Q: A glutamate on one of the target's helices faces the loops of a nanobody. The target is the ribonuclease P protein component from Microcella.

The target sequence: MLARAHRVRSGSDFRETMRRGRKTANPTAVVYARSGEETAPVRFGIIVSKAVGGAVVRNRIKRRVRAICANVAPSIPAGTAVVIRMLPAAAEVSWDTLREQLTTTIRRAVNA

The starting nanobody: EVQLVESGGGLVQAGGSLRLSCVASGISFSIKSMAWYRQPPGNERDWVATIVRGETDYADSVKGRFTVSRDNAKNTLYLQMNSLEPEDTATYYCWDLKRNIWGQGTLVTVSS

Folding the sequences together gives this model.
Amino acid sequence: MLARAHRVRSGSDFRETMRRGRKTANPTAVVYARSGEETAPVRFGIIVSKAVGGAVVRNRIKRRVRAICANVAPSIPAGTAVVIRMLPAAAEVSWDTLREQLTTTIRRAVNA
Amino acid sequence: EVQLVESGGGLVQAGGSLRLSCVASGISFSIKSMAWYRQPPGNERDWVATIVRGETDYADSVKGRFTVSRDNAKNTLYLQMNSLEPEDTATYYCWDLKRNIWGQGTLVTVSS
Repeated sequence: MLARAHRVRSGSDFRETMRRGRKTANPTAVVYARSGEETAPVRFGIIVSKAVGGAVVRNRIKRRVRAICANVAPSIPAGTAVVIRMLPAAAEVSWDTLREQLTTTIRRAVNA
Repeated sequence: EVQLVESGGGLVQAGGSLRLSCVASGISFSIKSMAWYRQPPGNERDWVATIVRGETDYADSVKGRFTVSRDNAKNTLYLQMNSLEPEDTATYYCWDLKRNIWGQGTLVTVSS
């Protein structure tokens, strides 16, 4: 479970990360990453568009993405803000494919 | 066994157009959730476009130039490529998201 300290909390933080961040995309997600103050923990914002599916599907995707974020967080520099926008393909792929693709895409966005 | 076969690749001058086809062979299935990838010479495969339940998404590098569509009666996925650039040179693959099946690819070469 992704700790509360690791969550993007404000709408302006979301918008700034998407506006200024480095962007990487694949079929399941668009990932934005922006450096920040080294004293802050890594933070993740997760957006699941209505095009992905109904509420049950979207909540399942969000839980899975939070688990992936928790797993990759230790390898990401402190102060980094990561916003992940999930796309309809996220509901069509297996868990293994989602985990593999999203992990790779997050790391590419961070290291870009 | 279900197979995907791409065709329509070839040599084309920069600024030109090509239409790729991906025909799904196999008994009584619909190609509803599909993607196109491409692999430039000596590089990793890159996502190009996705169609899922009528929703389309495109990589930034091809937006406005490429269009994905399908013909359910022919079990065929299409990629219309306009305003081709030398950087579009690659082997193009189609991918069935739910079945996790890839085609064998069709080569597109764009000369300057």

How do the two meet?

A: Every structure and binding effect here comes from computer prediction, not from experiment. With each chain numbered sequentially, that glutamate is the target's Glu92, and binder residues from all three CDR loops touch it. The nanobody framework lies against the target's Ala25, Asn26 and Pro27. Edits are always to the binder, and the reference is the best design so far.

Q: Trp95 in CDR3 rests against the target's Thr97. What affinity change is expected for Trp95Tyr?

A: None to speak of, so the reference stays. The tyrosine only grazes the target's Thr97 and Gln101, while binder Leu97 gains contact with Pro27. The loss and gain may cancel.

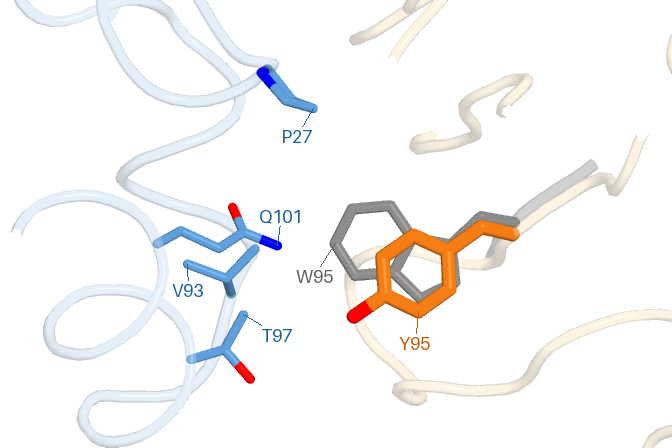
Trp95Tyr near the target's Pro27, Val93, Thr97 and Gln101, with the old side chain gray, the new one orange and target residues blue. The close-ups each come from a single predicted structure, whose polar contacts are dashed; the text counts only contacts that most of the models share.

Q: Arg53 in CDR2 forms a salt bridge with Glu92 and hydrogen bonds to the target's backbone at Ala51 and Val52. Leu97 in CDR3 lies against the target's Ala89, Glu92 and Val93. With Arg53Thr/Leu97Tyr, which way would predicted binding move?

A: Sharply downward, and the mutant has no reliable placement on the target. Threonine lacks arginine's charge and reach, and tyrosine may crowd its site; either could be responsible.

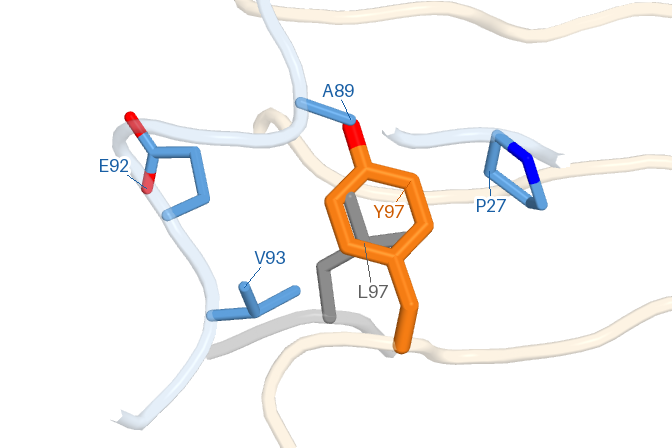
Leu97Tyr beside the target's Pro27, Ala89, Glu92 and Val93.

Q: In CDR2, Thr50 brushes the target's Pro27 and Ala89, and Val52 sits against Pro88 and Ala89. Is Thr50Ala/Val52Leu predicted to bind worse than the reference?

A: Yes, far worse, with no dependable bound arrangement. Leucine may be too long for the valine's space, though the alanine could also contribute.

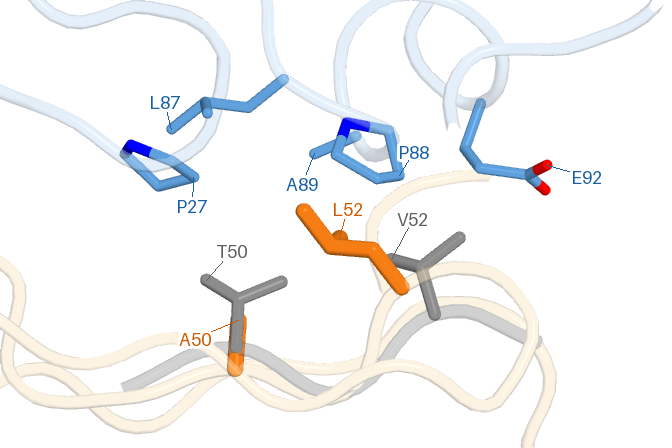
Thr50Ala/Val52Leu laid onto the reference pose, with the target's Pro27, Leu87, Pro88, Ala89 and Glu92.

Q: Lys98 in CDR3 makes only glancing contact with Glu92. What is the expected affinity change for Lys98Tyr?

A: A decrease. Tyrosine also just grazes Glu92, and binder Trp95 picks up Pro27. Removing a positive charge near the glutamate is the likely cost.

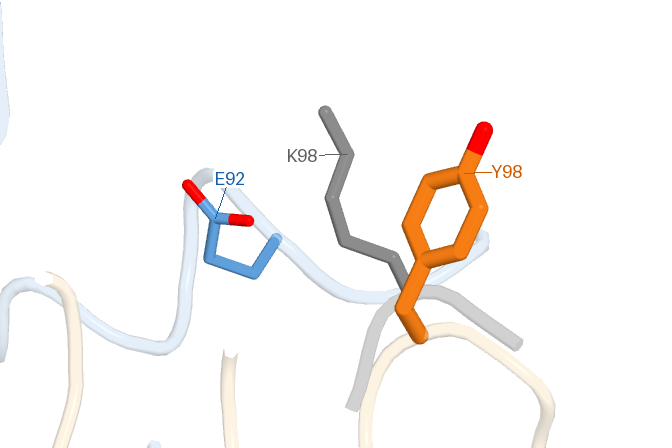
Lys98Tyr next to the target's Glu92.

Q: Suppose the reference acquires Thr50Ile/Val52Tyr, at the CDR2 positions facing Pro27, Pro88 and Ala89. Where would modelled binding go?

A: Steeply down, and the docking becomes uncertain. Both side chains grow, so crowding is plausible, but their effects cannot be separated.

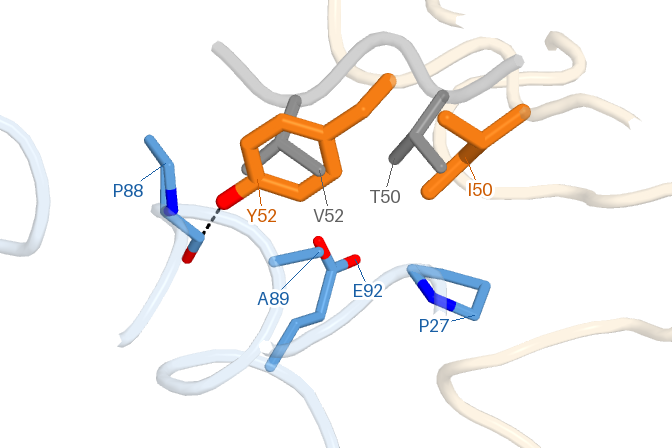
Thr50Ile/Val52Tyr with the target's Pro27, Pro88, Ala89 and Glu92.

Q: Ser33 in CDR1 nestles against Glu92 and hydrogen bonds to it, while Arg53 supplies the salt bridge. Does Ser33Asn/Arg53Pro make a worse binder in the prediction?

A: Yes, much worse, and no trustworthy complex emerges. Two partners of Glu92 change at once, and proline may also distort CDR2.

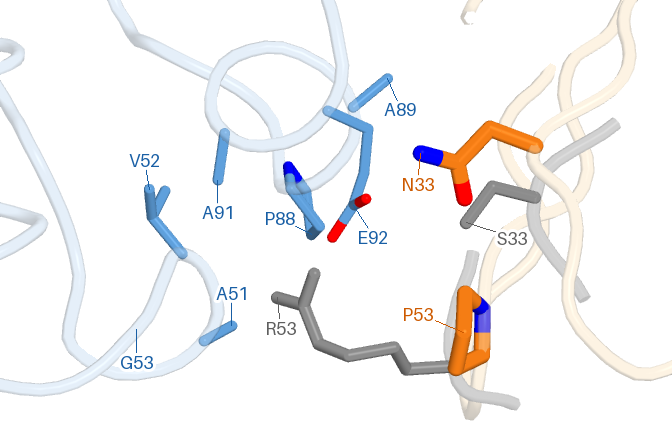
Ser33Asn/Arg53Pro near the target's Ala51, Val52, Pro88, Ala89 and Glu92.

Q: In CDR3, Leu97 touches the target's Ala89, Glu92 and Val93, while Arg99 has no lasting contact. What affinity change is expected from Leu97Ala/Arg99Lys?

A: An increase, and this mutant becomes the reference. Ala97 only skims Glu92 and Val93, Lys99 stays off the target, and Trp95 trades the target's Thr97 for Pro27. The smaller residue may let its neighbors settle closer, but neither edit is tested alone.

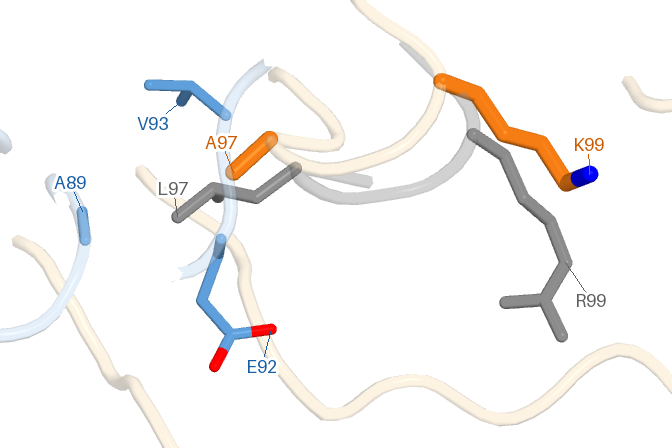
Leu97Ala/Arg99Lys with the target's Ala89, Glu92 and Val93.

Q: Arg53 still holds Glu92 and the backbone at Ala51 and Val52, and Ala97 lightly touches Glu92 and Val93. Which direction would Arg53Tyr/Ala97Phe send predicted binding?

A: Far downward, leaving no credible pose. Tyrosine cannot form the salt bridge, and phenylalanine adds bulk at position 97, so both are suspects.

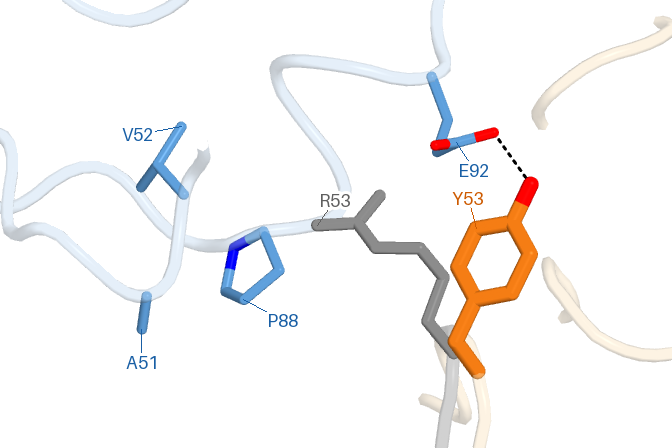
Arg53Tyr beside the target's Ala51, Val52, Pro88 and Glu92.

Q: In this reference, Thr50 leans on Pro27, and binder Val52 on Pro88, Ala89 and Glu92. Is modelled binding worse after Thr50Asn/Val52Pro?

A: Yes, by a wide margin. Asn50 keeps Pro27 and hydrogen bonds to the backbone of the target's Asn26, and Trp95 regains Thr97. However, Pro52 holds no steady contact, Ser33 sits less snugly on Glu92, and framework Tyr37 and Trp47 let go of Pro27. The new bond apparently cannot repay so much lost packing.

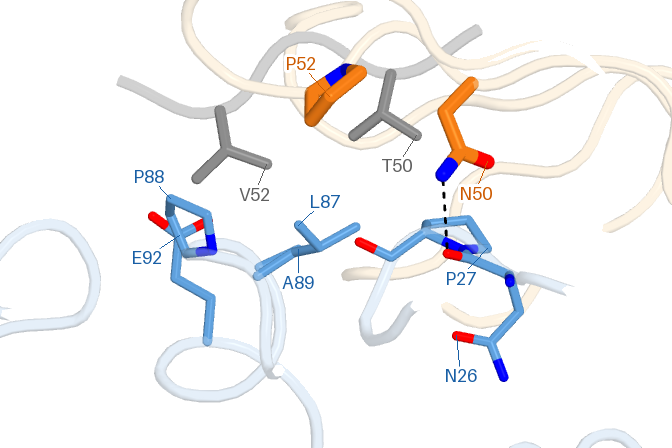
Thr50Asn/Val52Pro with the target's Asn26, Pro27, Leu87, Pro88, Ala89 and Glu92.

Q: Ser33 hydrogen bonds to Glu92. What is the expected affinity change for Ser33Asp alone?

A: A large decrease, with no reliable docking. Aspartate puts a negative charge where a hydroxyl met the glutamate, and the two acids probably repel.

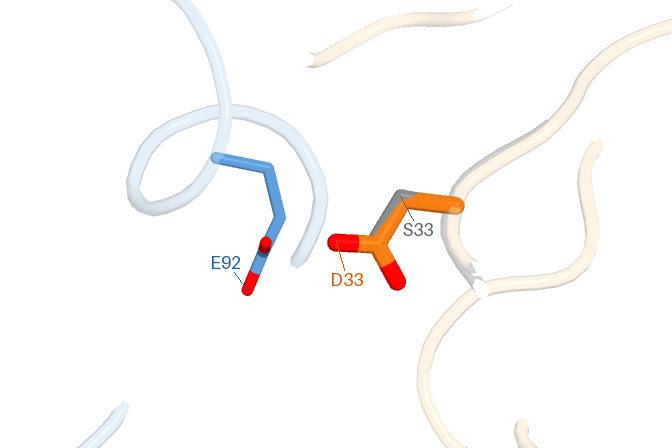
Ser33Asp laid onto the reference pose beside the target's Glu92.

Q: If Ser33Asn/Arg53Leu replaces that serine and the arginine bridging to Glu92, how would predicted binding move?

A: Strongly downward. The nanobody shifts, putting Asn33 on Ala89 and Leu53 on Pro88, and neither holds Glu92. Tyr37 and Trp47 slide off Pro27 toward the target's Ala25 backbone and Thr24, while binder Val52 moves onto Pro27. The bonds to Glu92 may help fix the binder's position.

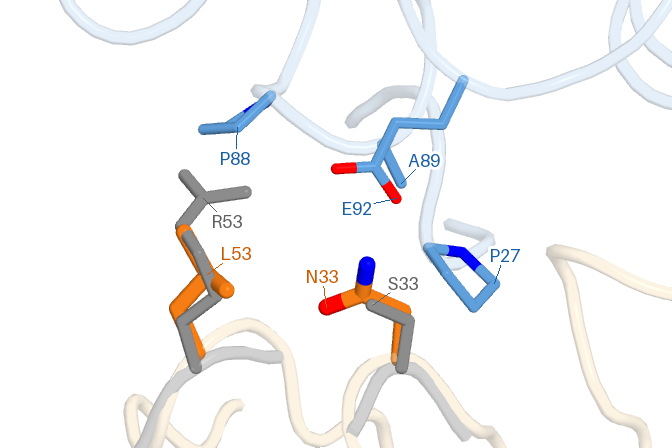
Ser33Asn/Arg53Leu, with the earlier binder laid onto the mutant's pose, near the target's Pro27, Pro88, Ala89 and Glu92.

Q: In the current reference, Lys98 lies against Glu92 and forms a salt bridge with it. Is Lys98Arg predicted to be a worse binder?

A: No, it is predicted to bind better, and becomes the reference. Arginine makes the same kinds of contact, so they alone do not explain the gain. Its flat, charged tip may pair better with the carboxylate, and the tyrosine result also fits a preference for positive charge.

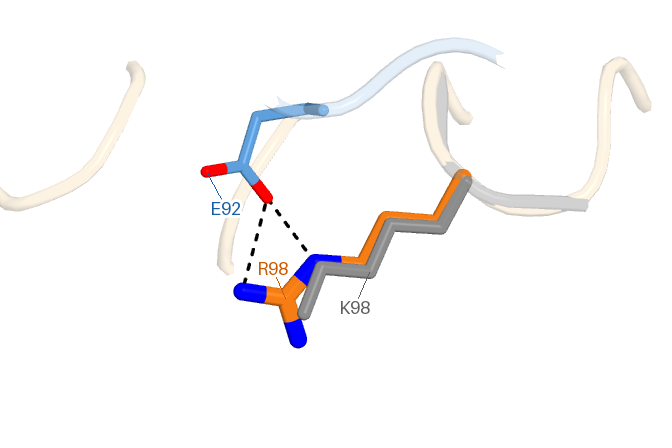
Lys98Arg next to the target's Glu92.

Q: With Arg98 in place, Ser33 still hydrogen bonds to Glu92. What affinity change is expected for Ser33Asp on this background?

A: A large decrease again, and the placement is uncertain. The nearby arginines seem unable to offset an acid so close to Glu92.

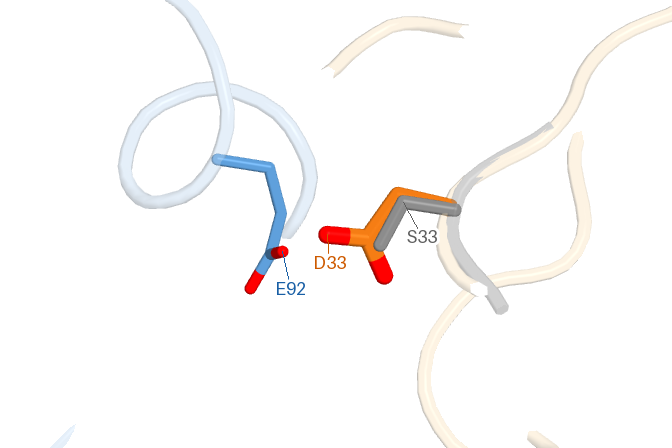
Ser33Asp laid onto the pose of the Arg98 reference, with the target's Glu92.

Q: Ala35 in CDR1 just reaches Pro27, and Arg53 pairs with Glu92. Which way would modelled binding go with Ala35Arg/Arg53Glu?

A: A long way down, without a convincing complex. Glu53 would face a like charge, and Arg35 may not fit beside Pro27. Either could suffice.

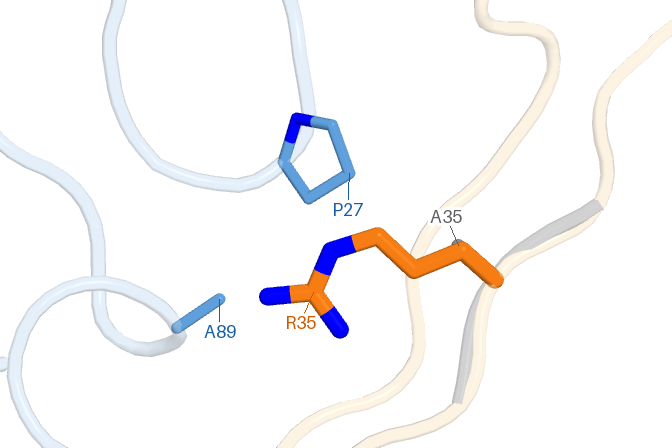
Ala35Arg laid onto the reference pose near the target's Pro27 and Ala89.

Q: In CDR2, Glu55 rests on the target's Ala51 and Pro88, and Asp57 brushes Leu87. Does Glu55Ile/Asp57Glu bind worse, by prediction?

A: No, better, and it is the new reference. Ile55 keeps only Pro88, Glu57 settles against Leu87, and Trp95 contacts the target's Thr97 again. Isoleucine may suit the nonpolar proline, and glutamate reaches farther than aspartate, but the credit belongs to the pair.

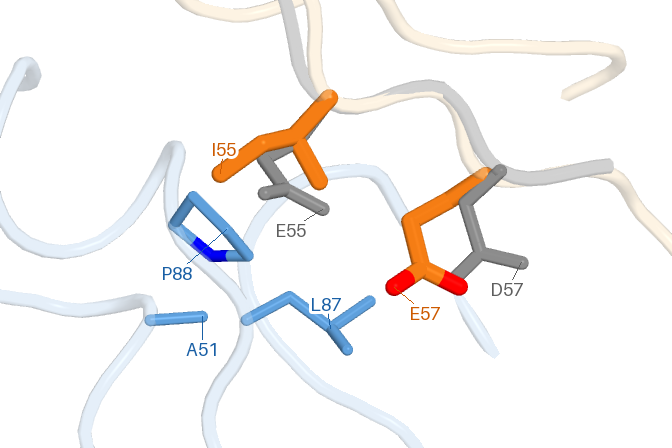
Glu55Ile/Asp57Glu with the target's Ala51, Leu87 and Pro88.

Q: Neither Ser28 in CDR1 nor Gly54 in CDR2 has a steady target contact. What is the expected affinity change for Ser28Gly/Gly54Ser?

A: Essentially none, and the reference stands. The new residues also stay clear of the target, which probably explains it.

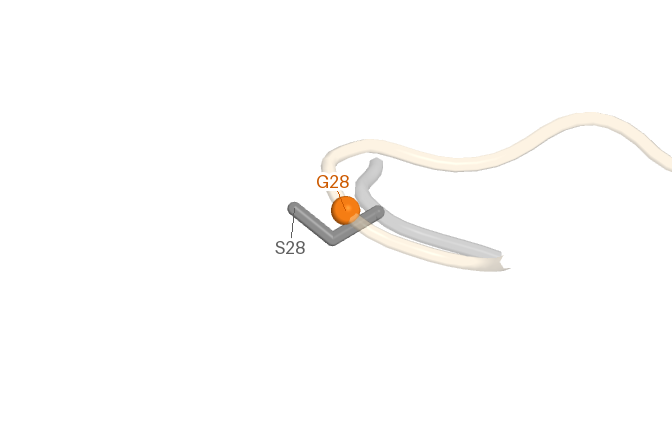
Ser28Gly, with no target residue near enough to draw.

Q: Phe29 and Ile31 in CDR1 also lack lasting contacts. Where would Phe29Tyr/Ile31Leu take predicted binding?

A: Probably nowhere, so the reference is kept. Neither conservative replacement engages the target. Tyr37 gains a hydrogen bond to the target's Gln101, with no evident benefit.

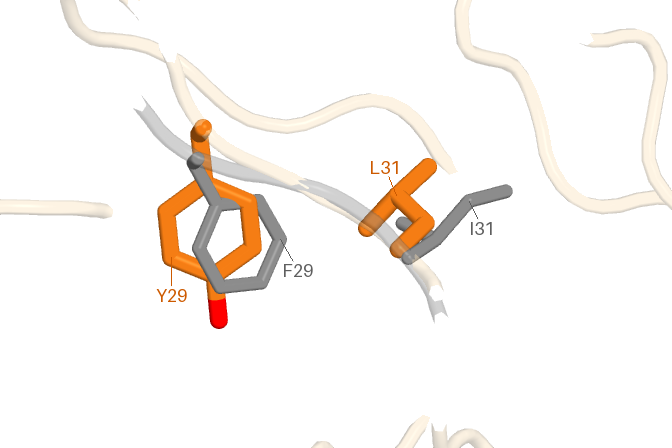
Phe29Tyr/Ile31Leu, with no target residue within drawing range.

Q: Binder Val52 sits against Pro88, Ala89 and Glu92. Is Val52Phe alone predicted to bind worse than the reference?

A: Yes, far worse. The ring touches Pro88 and Glu92 but not Ala89, and both the Ser33 hydrogen bond and the Arg53 salt bridge to Glu92 disappear. Its bulk probably pushes those partners apart, which would fit the leucine and tyrosine mutants too.

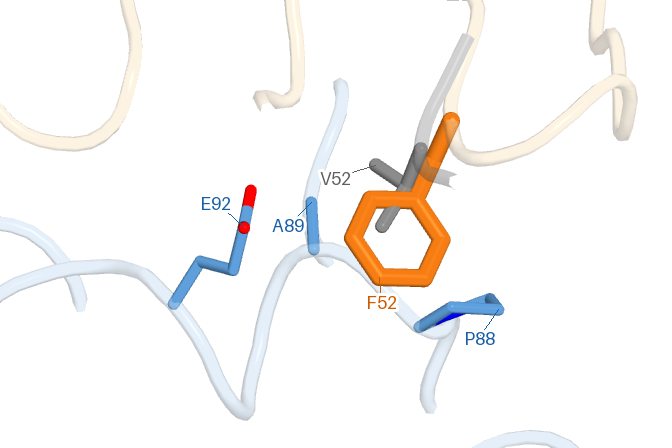
Val52Phe with the target's Pro88, Ala89 and Glu92.

Q: Which design is best overall?

A: The one carrying Glu55Ile/Asp57Glu/Leu97Ala/Lys98Arg/Arg99Lys. It is predicted to bind far better than the start, with a confidently modelled interface.

Its sequence: EVQLVESGGGLVQAGGSLRLSCVASGISFSIKSMAWYRQPPGNERDWVATIVRGITEYADSVKGRFTVSRDNAKNTLYLQMNSLEPEDTATYYCWDARKNIWGQGTLVTVSS

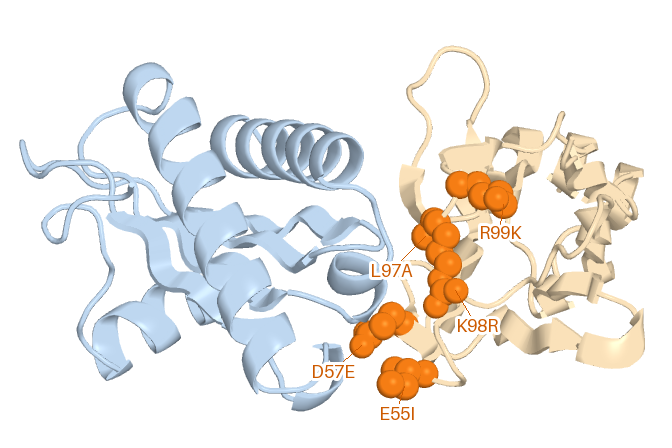
The whole final complex, with the target pale blue, the binder pale orange and side chains that differ from the start as orange spheres.

Q: What does this target want from a binder?

A: The predictions favor surrounding the target's Glu92 with a small hydrogen bond donor, Ser33, and positive side chains, Arg53 and Arg98. Arg53 is never edited alone, but every mutant lacking it fares far worse.

They also favor compact Val52 against Pro88 and Ala89, with Ile55 and Glu57 covering Pro88 and Leu87. Ala97, which arrives together with Lys99, suggests that a small residue is enough there. Around the target's Pro27 lie Thr50 and the aromatic Tyr37, Trp47 and Trp95, with tyrosine tolerated at 95. Framework Glu44 and Asp60 form salt bridges with the target's Arg108 and Lys23, though neither is tested.

The predictions argue against an acid at binder position 33, bulk at 52, losing the positive charge at 53 or 98, and, less certainly, proline at 52 or 53.